Scientist: The target is mycothiol acetyltransferase from Actinomycetes, with this sequence: MPPVVRRTLSRFDTPRALRALSVWTPADAPAGGLHPGDVGWLLRHADATVHLWVDARGTGRPDPRLDPRHDAAAPVAVGFLDGRVLRVTAAPDADLGALAADAEELLVPGIDRSDGLPVPGWHPHPEETRLVLSWTPQPVTTRAEPVGEPDAADRVLIHRAAFPGSKFGLKHWETMRAAPAGHMSVETLVRTPDGDPAAAATGWFAGAGRCALLEPVGTHPDHRGHGYGRDAVLGTCAALADRGASAVAVVTPAHNEAAVALYTSAGFTVVRENRDWIRPRRA

The starting minibinder is: FDPNWLPFKTRVLLIDEDGNEKLIDAEVFISLGPEEEIVYVRDEKTGKLYRVSDYRIEEDKLVAVIE

Computed backbone of the complex, before any changes:
């Protein structure tokens, strides 16, 4: 029997994966390639799936009144195929070699990066790094307001404007919020004095005493330079802190100087640098 | 239920110790933070709360073995 077993979960069957990620999340930063909020954001796609690895050597036997393929074994990792990237967070004591061996089935030719799981023969990306920035609870002043039901179209508008080429729409918004992780989310929006939608942020609670996550954060390009993005970030951070988060993190490419400046102006500090493992090219 | 729970509404098939089944509309609560997984189901009609010992999620319902 292999040391780990992998289950492919539908987007509705994610509560165990979300709970596992919550338990593994430290007080001050995300644990690995996935935070519960990364799953929450990625599940805006109706056909998305989540991979859950469990300890095949566990002593628990599934209750026979449930499907025999259900098992009570403890989670050891959660994974998500995000475009070209396999993203993984493993339990602190997980056997990474066993995970990598089992994950080989997922590493089809279109997957050429691994975030959070070293793959034998792959190498750290030679140039690209991502920064993990972290904010600890502190008093804030912000113009941000919670996103209400009538604000959904404006929330979508801000995201599409801030991320050219994005296909994010009301259907994605509804799908994300209906998925189990939607209940972990906090949504804020900032308007100009004239009422125009200016900036928005989504935050993801991971449990009291656990680091929360921002994903995504956007400022409408017509409204940059007025602090609206910082307001959305701080409003979301305050709401997460009020819910009991010990810190709030955000992850951004190191080369995104505007984002880094925004977060540092809001009181975030860099706590980690991260590189994906990349598939070697054939000669 | 406090912020440390993952709540969601779904159809729930309750299965008791004797194998008796009951389909209800319910709110499910799964603990987020503690290392021990704790799961409750609350019947929307009656407010009755069940402690769940094991469960599986299907596309349109949760199948729960109750204590």
């Amino acid at each position: 029997m292999p040391p780990v077993v992998r289950r492919t979960l539908s987007r509705f069957d994610t509560p165990r994966a979300l709970r596992a990620l919550s338990v593994w999340t430290p007080a001050d930063a995300p644990a690995g390639g996935l935070h519960p909020g990364d799953v929450g954001w990625l599940l805006r796609h109706a056909d998305a799936t989540v991979h859950l690895w469990v300890d095949a050597r566990g002593t628990g036997r599934p209750d026979p009144r449930l499907d025999p393929r259900h098992d009570a074994a403890a989670p050891v990792a959660v994974g998500f195929l995000d475009g070209r990237v396999l993203r993984v967070t493993a339990a602190p004591d997980a056997d990474l070699g066993a995970l990598a061996a089992d994950a080989e089935e997922l590493l089809v030719p279109g997957i050429d990066r691994s975030d959070g799981l070293p793959v034998p023969g792959w190498h750290p990306h030679p140039e690209e790094t991502r920064l993990v920035l972290s904010w600890t609870p502190q008093p804030v002043t912000t113009r941000a307001e919670p996103v209400g039901e009538p604000d959904a179209a404006d929330r979508v508008l801000i995201h599409r404007a801030a991320f050219p080429g994005s296909k994010f729409g009301l259907k994605h918004w509804e799908t994300m919020r209906a998925a189990p992780a939607g209940h972990m989310s906090v949504e804020t929006l900032v308007r100009t004095p004239d009422g125009d939608p200016a900036a928005a942020a989504t935050g993801w609670f991971a449990g009291a005493g656990r680091c929360a996550l921002l994903e995504p954060v956007g400022t409408h390009p017509d409204h940059r330079g007025h602090g609206y993005g910082r307001d959305a970030v701080l409003g979301t951070c305050a709401a997460l802190a009020d819910r009991g988060a010990s810190a709030v993190a955000v992850v951004t490419p190191a080369h995104n100087e505007a984002a880094v400046a925004l977060y540092t102006s809001a009181g975030f500090t860099v706590v980690r640098e991260n590189r994906d493992w990349i598939r070697p090219r054939r000669a | 239920f406090d912020p440390n729970w993952l709540p969601f509404k779904t159809r729930v098939l309750l299965i008791d110790e004797d194998g008796n089944e009951k389909l209800i509309d319910a709110e499910v609560f799964i603990s987020l933070g503690p290392e021990e997984e704790i799961v409750y189901v609350r019947d929307e009609k009656t407010g009755k709360l069940y402690r769940v010992s094991d469960y599986r999620i299907e596309e349109d319902k949760l199948v729960a073995v109750i204590e």

Colleague: Every structure and every effect on binding here is a computed judgment of a modelled interface, not a measurement.

Scientist: What happens with serine in place of the binder's Trp5?

Colleague: It is expected to reduce affinity sharply. Trp5 makes no consistent target contact, yet the serine variant cannot be placed reliably. The contacts don't explain this, though the large ring may support the binder's first strand.

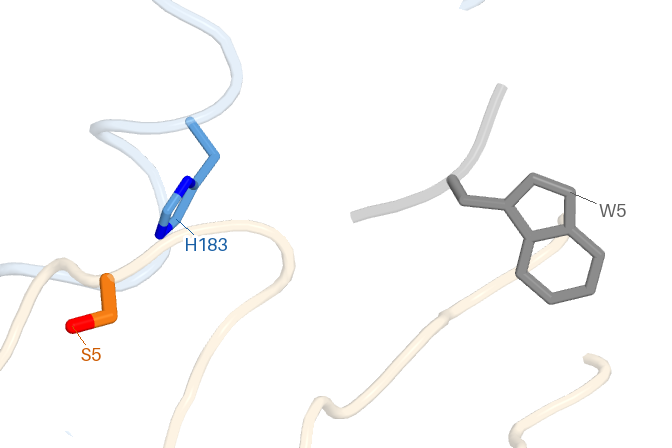
Serine replacing Trp5 near target His183, overlaid on the earlier pose, with the old side chain gray, the new one orange and target residues blue. The close-ups each come from a single predicted structure, whose polar contacts are dashed; the discussion ignores those that don't recur across predictions.

Scientist: And alanine in place of Val65, on the sixth strand?

Colleague: That is predicted to be helpful, and it becomes the current lead. Alanine touches the same target residues, Asp63, Arg65 and Leu66, while binder Ile15 and Ile66 gain backbone hydrogen bonds to target Arg65. The smaller side chain may let this target loop settle closer.

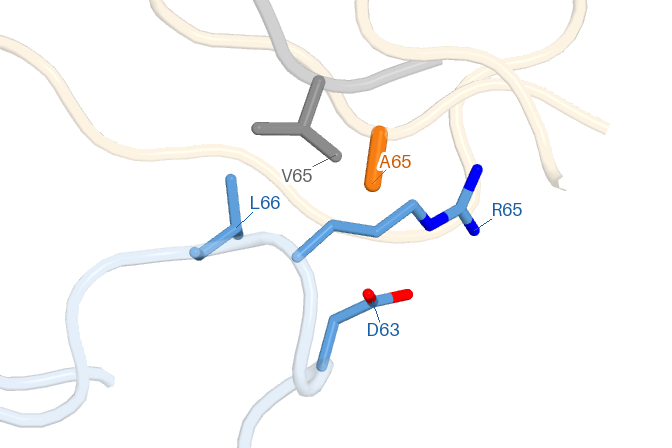
Alanine replacing Val65, with target Asp63, Arg65 and Leu66.

Scientist: What about tyrosine in place of Arg56, on the fifth strand?

Colleague: This variant is a far poorer predicted binder. Arginine lies against target Leu66 and His70, whereas tyrosine leaves the binding position uncertain, so there are no dependable new contacts to interpret.

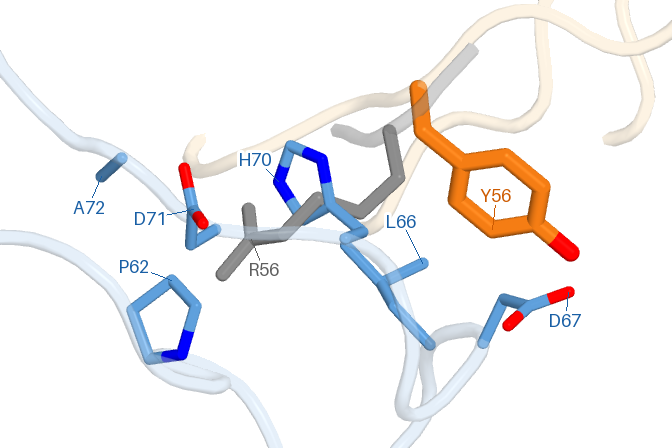
Tyrosine replacing Arg56, with target Leu66, Asp67, His70 and nearby residues.

Scientist: Suppose we put valine in place of Glu36 and arginine in place of Glu37.

Colleague: The pair is predicted to be very harmful. In this binder loop, Glu36 only grazes target Arg19, but Glu37 forms a salt bridge with it. No convincing complex emerges afterward. Facing arginine with another positive charge is a plausible cause, though the mutations aren't separated.

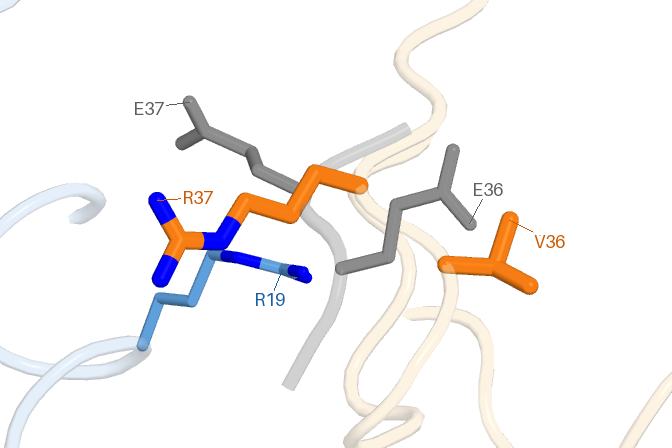
Valine replacing Glu36 and arginine replacing Glu37, with target Arg19.

Scientist: How about lysine in place of Glu35 with isoleucine in place of Glu36?

Colleague: Expected affinity drops steeply. Glu35 makes a backbone hydrogen bond to target Arg19, and the variant has no reliable placement. Removing two acids and adding a base may suit this arginine-rich helix poorly.

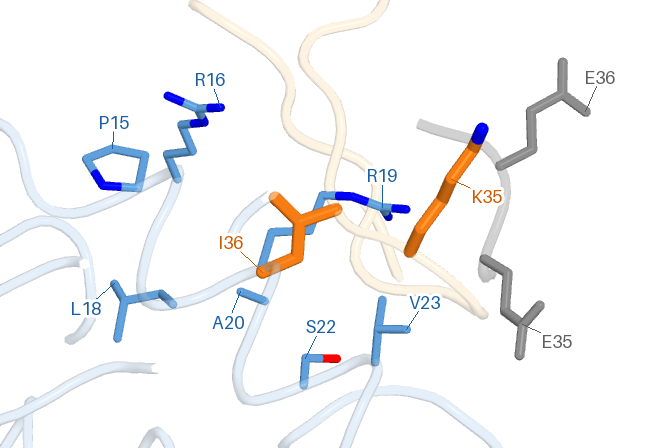
Lysine replacing Glu35 and isoleucine replacing Glu36, overlaid on the earlier pose beside target Arg16, Arg19 and Val23.

Scientist: And proline in place of Glu35, plus glycine in place of Val63?

Colleague: That gives a much poorer predicted binder. Position 35 loses its backbone bond to target Arg19, and binder Gly33 and Pro34 lose theirs to target Arg210 and Arg19, perhaps because proline reshapes the loop. On the sixth strand, glycine keeps little of valine's contact with target Leu66. Either loss could matter.

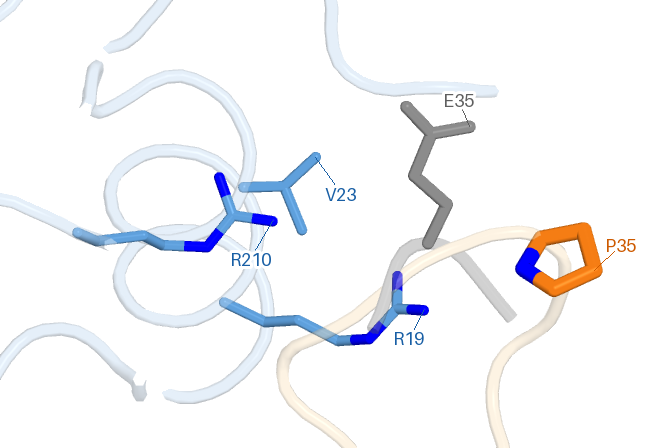
Proline replacing Glu35, with target Arg19, Val23 and Arg210.

Scientist: What do methionine in place of Leu6 and aspartate in place of Leu32 do?

Colleague: Together they are expected to reduce affinity greatly. Leu6, on the first strand, rests against target Pro15, Leu18 and Met184, and Leu32, in the loop, meets target Met184 and Phe205. The variant cannot be positioned with confidence. A charge on that greasy surface is probably costly, but methionine may share the blame.

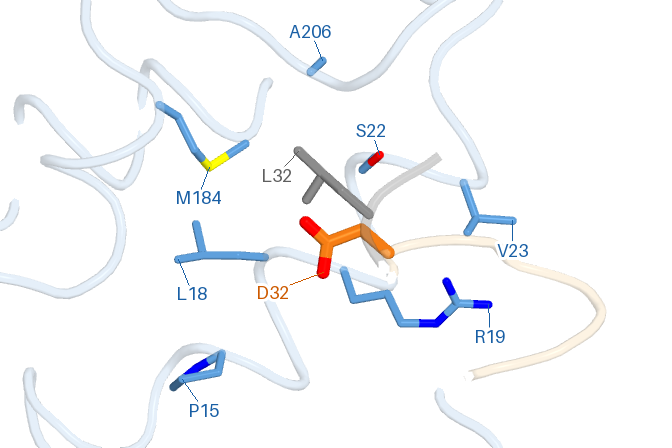
Aspartate replacing Leu32, overlaid on the earlier pose near target Leu18, Ser22 and Met184.

Scientist: What about valine in place of Pro7 and phenylalanine in place of Ile57?

Colleague: These are expected to enhance affinity, and both enter the current lead. Valine keeps proline's contact with target His183. On the fifth strand, isoleucine touches only target Asp13, while phenylalanine also reaches Phe12. That aromatic contact may outweigh a few contacts lost elsewhere, although neither mutation is tested alone.

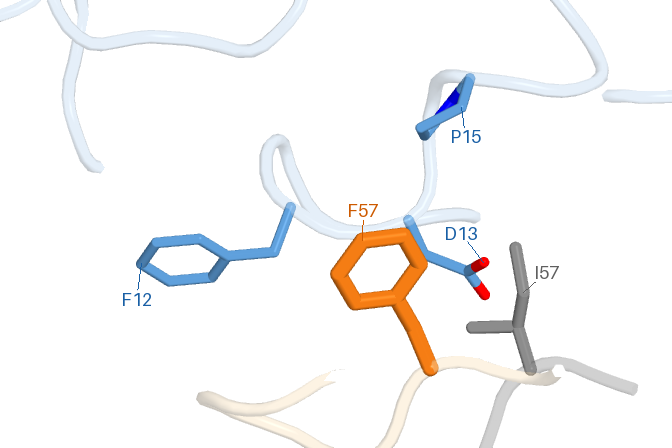
Phenylalanine replacing Ile57, with target Phe12, Asp13 and Pro15.

Scientist: Now take methionine in place of Pro34, together with tyrosine in place of Arg56.

Colleague: The result is a better predicted binder and the new current lead. Pro34 only skims the target at this stage, whereas Met34 makes a backbone hydrogen bond to target Arg19. Tyr56 gives up arginine's salt bridge with target Asp67 but lies against Leu66, Asp67 and His70. Since this tyrosine fares badly alone in an earlier design, its effect seems to depend on methionine or the intervening mutations.

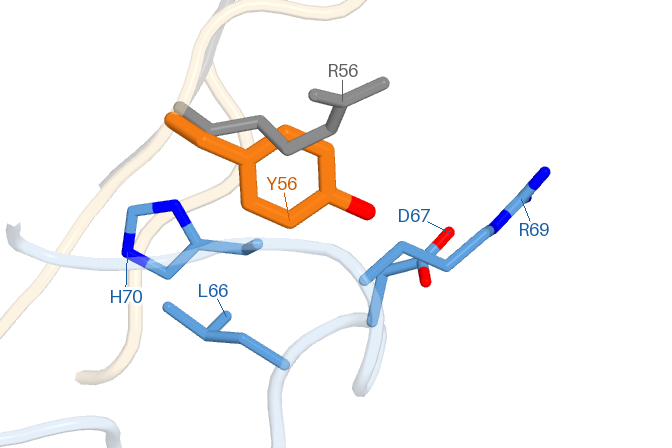
Tyrosine replacing Arg56, with target Leu66, Asp67, Arg69 and His70.

Scientist: And phenylalanine in place of Leu6, with asparagine in place of Asp54?

Colleague: That combination is predicted to be strongly harmful. Phenylalanine keeps leucine's contacts and adds target Arg19, but binder Pro3 loses its hold on target Arg243. On the fifth strand, asparagine drops aspartate's salt bridge to target Arg16 and its hydrogen bonds to Asp63 and His70, bonding to the Arg61 backbone instead. The missing charge may matter, as may the ring's bulk.

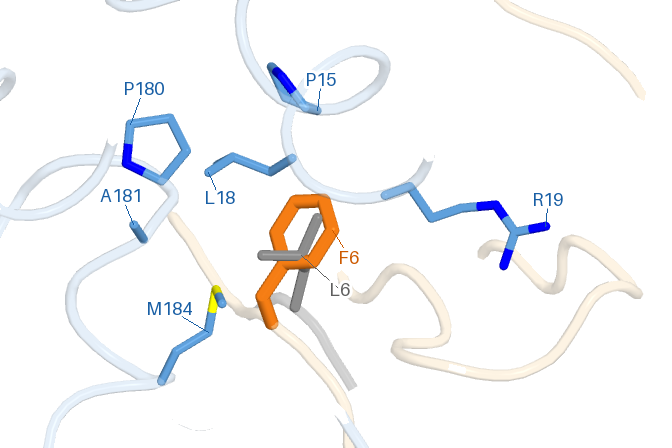
Phenylalanine replacing Leu6, with target Pro15, Leu18, Arg19 and Met184.

Scientist: What about tyrosine in place of both Phe8 and Phe57?

Colleague: The prediction is that they help, so both join the current lead. On the first strand, Tyr8 keeps target Pro15 and Pro180 and adds Phe12. Tyr57 keeps target Phe12 and Asp13 but leaves Pro15. Next to it, binder Glu58 gains a hydrogen bond to target His70, despite approaching the like-charged Asp67. Rings with polar tips may suit this partly polar surface.

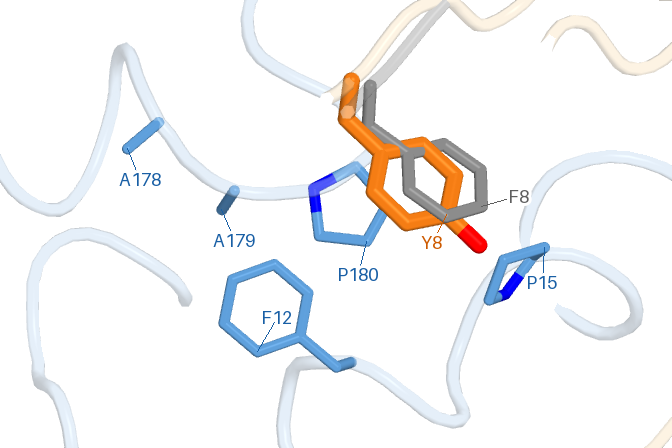
Tyrosine replacing Phe8, with target Phe12, Pro15 and Pro180.

Scientist: How do glutamine in place of Ser31 and valine in place of Tyr55 fare?

Colleague: They make a far poorer predicted binder. Ser31, on the second strand, has a backbone hydrogen bond to target Arg19, which glutamine hardly reaches. Tyr55 lies along target Arg16 and hydrogen bonds to it through both backbone and side chain, while valine offers just a backbone bond to target His70. Loosening both arginines probably accounts for the decline.

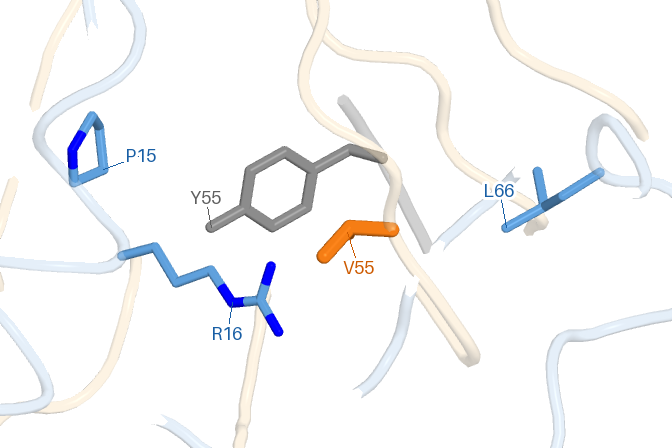
Valine replacing Tyr55, with target Pro15, Arg16 and Leu66.

Scientist: And aspartate in place of Glu37, with phenylalanine in place of Tyr56?

Colleague: A large reduction in affinity is expected. The shorter acid shifts its salt bridge from target Arg16 to Arg19, and phenylalanine keeps target Leu66 and His70 but loses Asp67. Binder Tyr55 and Glu58 also lose hydrogen bonds to target Arg16 and His70. The acid's reach, the hydroxyl or both may be important.

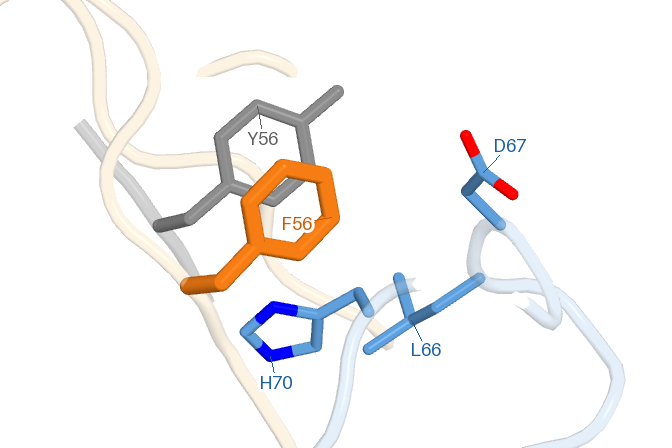
Phenylalanine replacing Tyr56, with target Leu66, Asp67 and His70.

Scientist: What does leucine in place of Asp54 do?

Colleague: It is predicted to be harmful. Leucine keeps target Leu66 and adds Asp63, but it cannot form the salt bridge to target Arg16. Binder Glu37 and Tyr55 also lose a bond each to that arginine. As the asparagine variant suggests too, a negative charge here seems to help organize the contacts with Arg16.

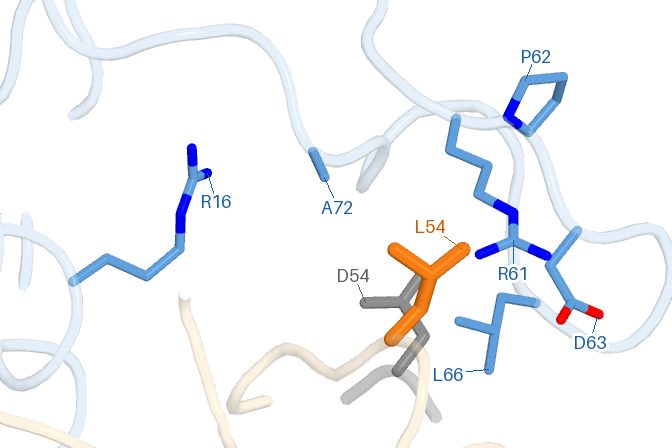
Leucine replacing Asp54, with target Arg16, Asp63 and Leu66.

Scientist: And phenylalanine in place of Tyr57?

Colleague: That is expected to reduce affinity. Both rings touch target Phe12 and Asp13, so direct contacts don't explain the difference. Binder Glu58 loses its bond to target His70 and binder Leu6 leaves target Met184, hinting at a wider shift. This single mutation does show that tyrosine is preferred here in the current lead.

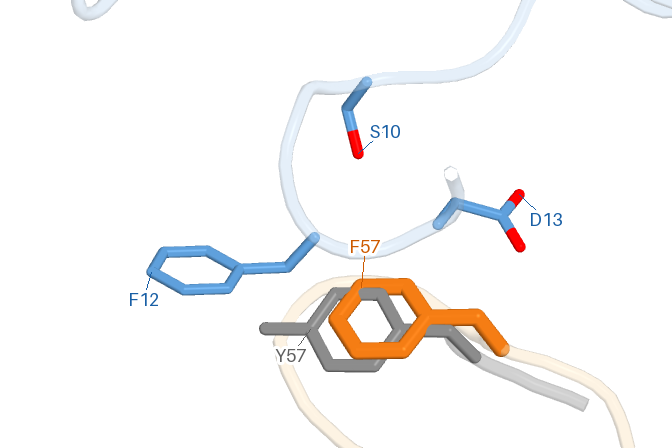
Phenylalanine replacing Tyr57, with target Ser10, Phe12 and Asp13.

Scientist: Which design comes out best overall?

Colleague: The one carrying Val7, Tyr8, Met34, Tyr56, Tyr57 and Ala65. It is a far better predicted binder than the start, with a confidently modelled interface: FDPNWLVYKTRVLLIDEDGNEKLIDAEVFISLGMEEEIVYVRDEKTGKLYRVSDYYYEEDKLVAAIE

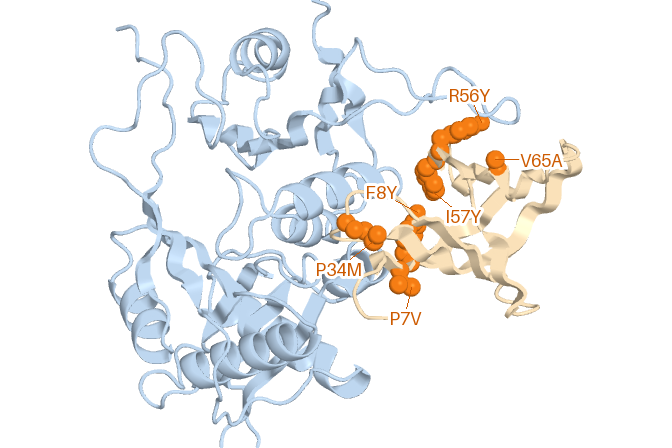
The final complex, with the target pale blue, the binder pale orange and side chains that differ from the start as orange spheres.

Scientist: So what does this target want from a binder?

Colleague: The predictions favor engaging its two helical arginines. Target Arg16 takes the acids Asp54 and Glu37 and the ring of Tyr55, while target Arg19 takes backbone hydrogen bonds from binder Ser31 and residues 34 to 36. Leucines at binder positions 6 and 32 cover the nonpolar surface around target Met184, and tyrosines at 8 and 57 meet target Phe12. Against the target loop bearing Leu66, they favor a small alanine at 65 and, only alongside the other retained mutations, tyrosine at 56.

They disfavor replacing Trp5 with serine, removing the charge at 54 or dropping the hydroxyl at 57. Positive charges at 35 or 37, proline at 35, glycine at 63 and aspartate at 32 also look best avoided, though that evidence comes only from paired mutations.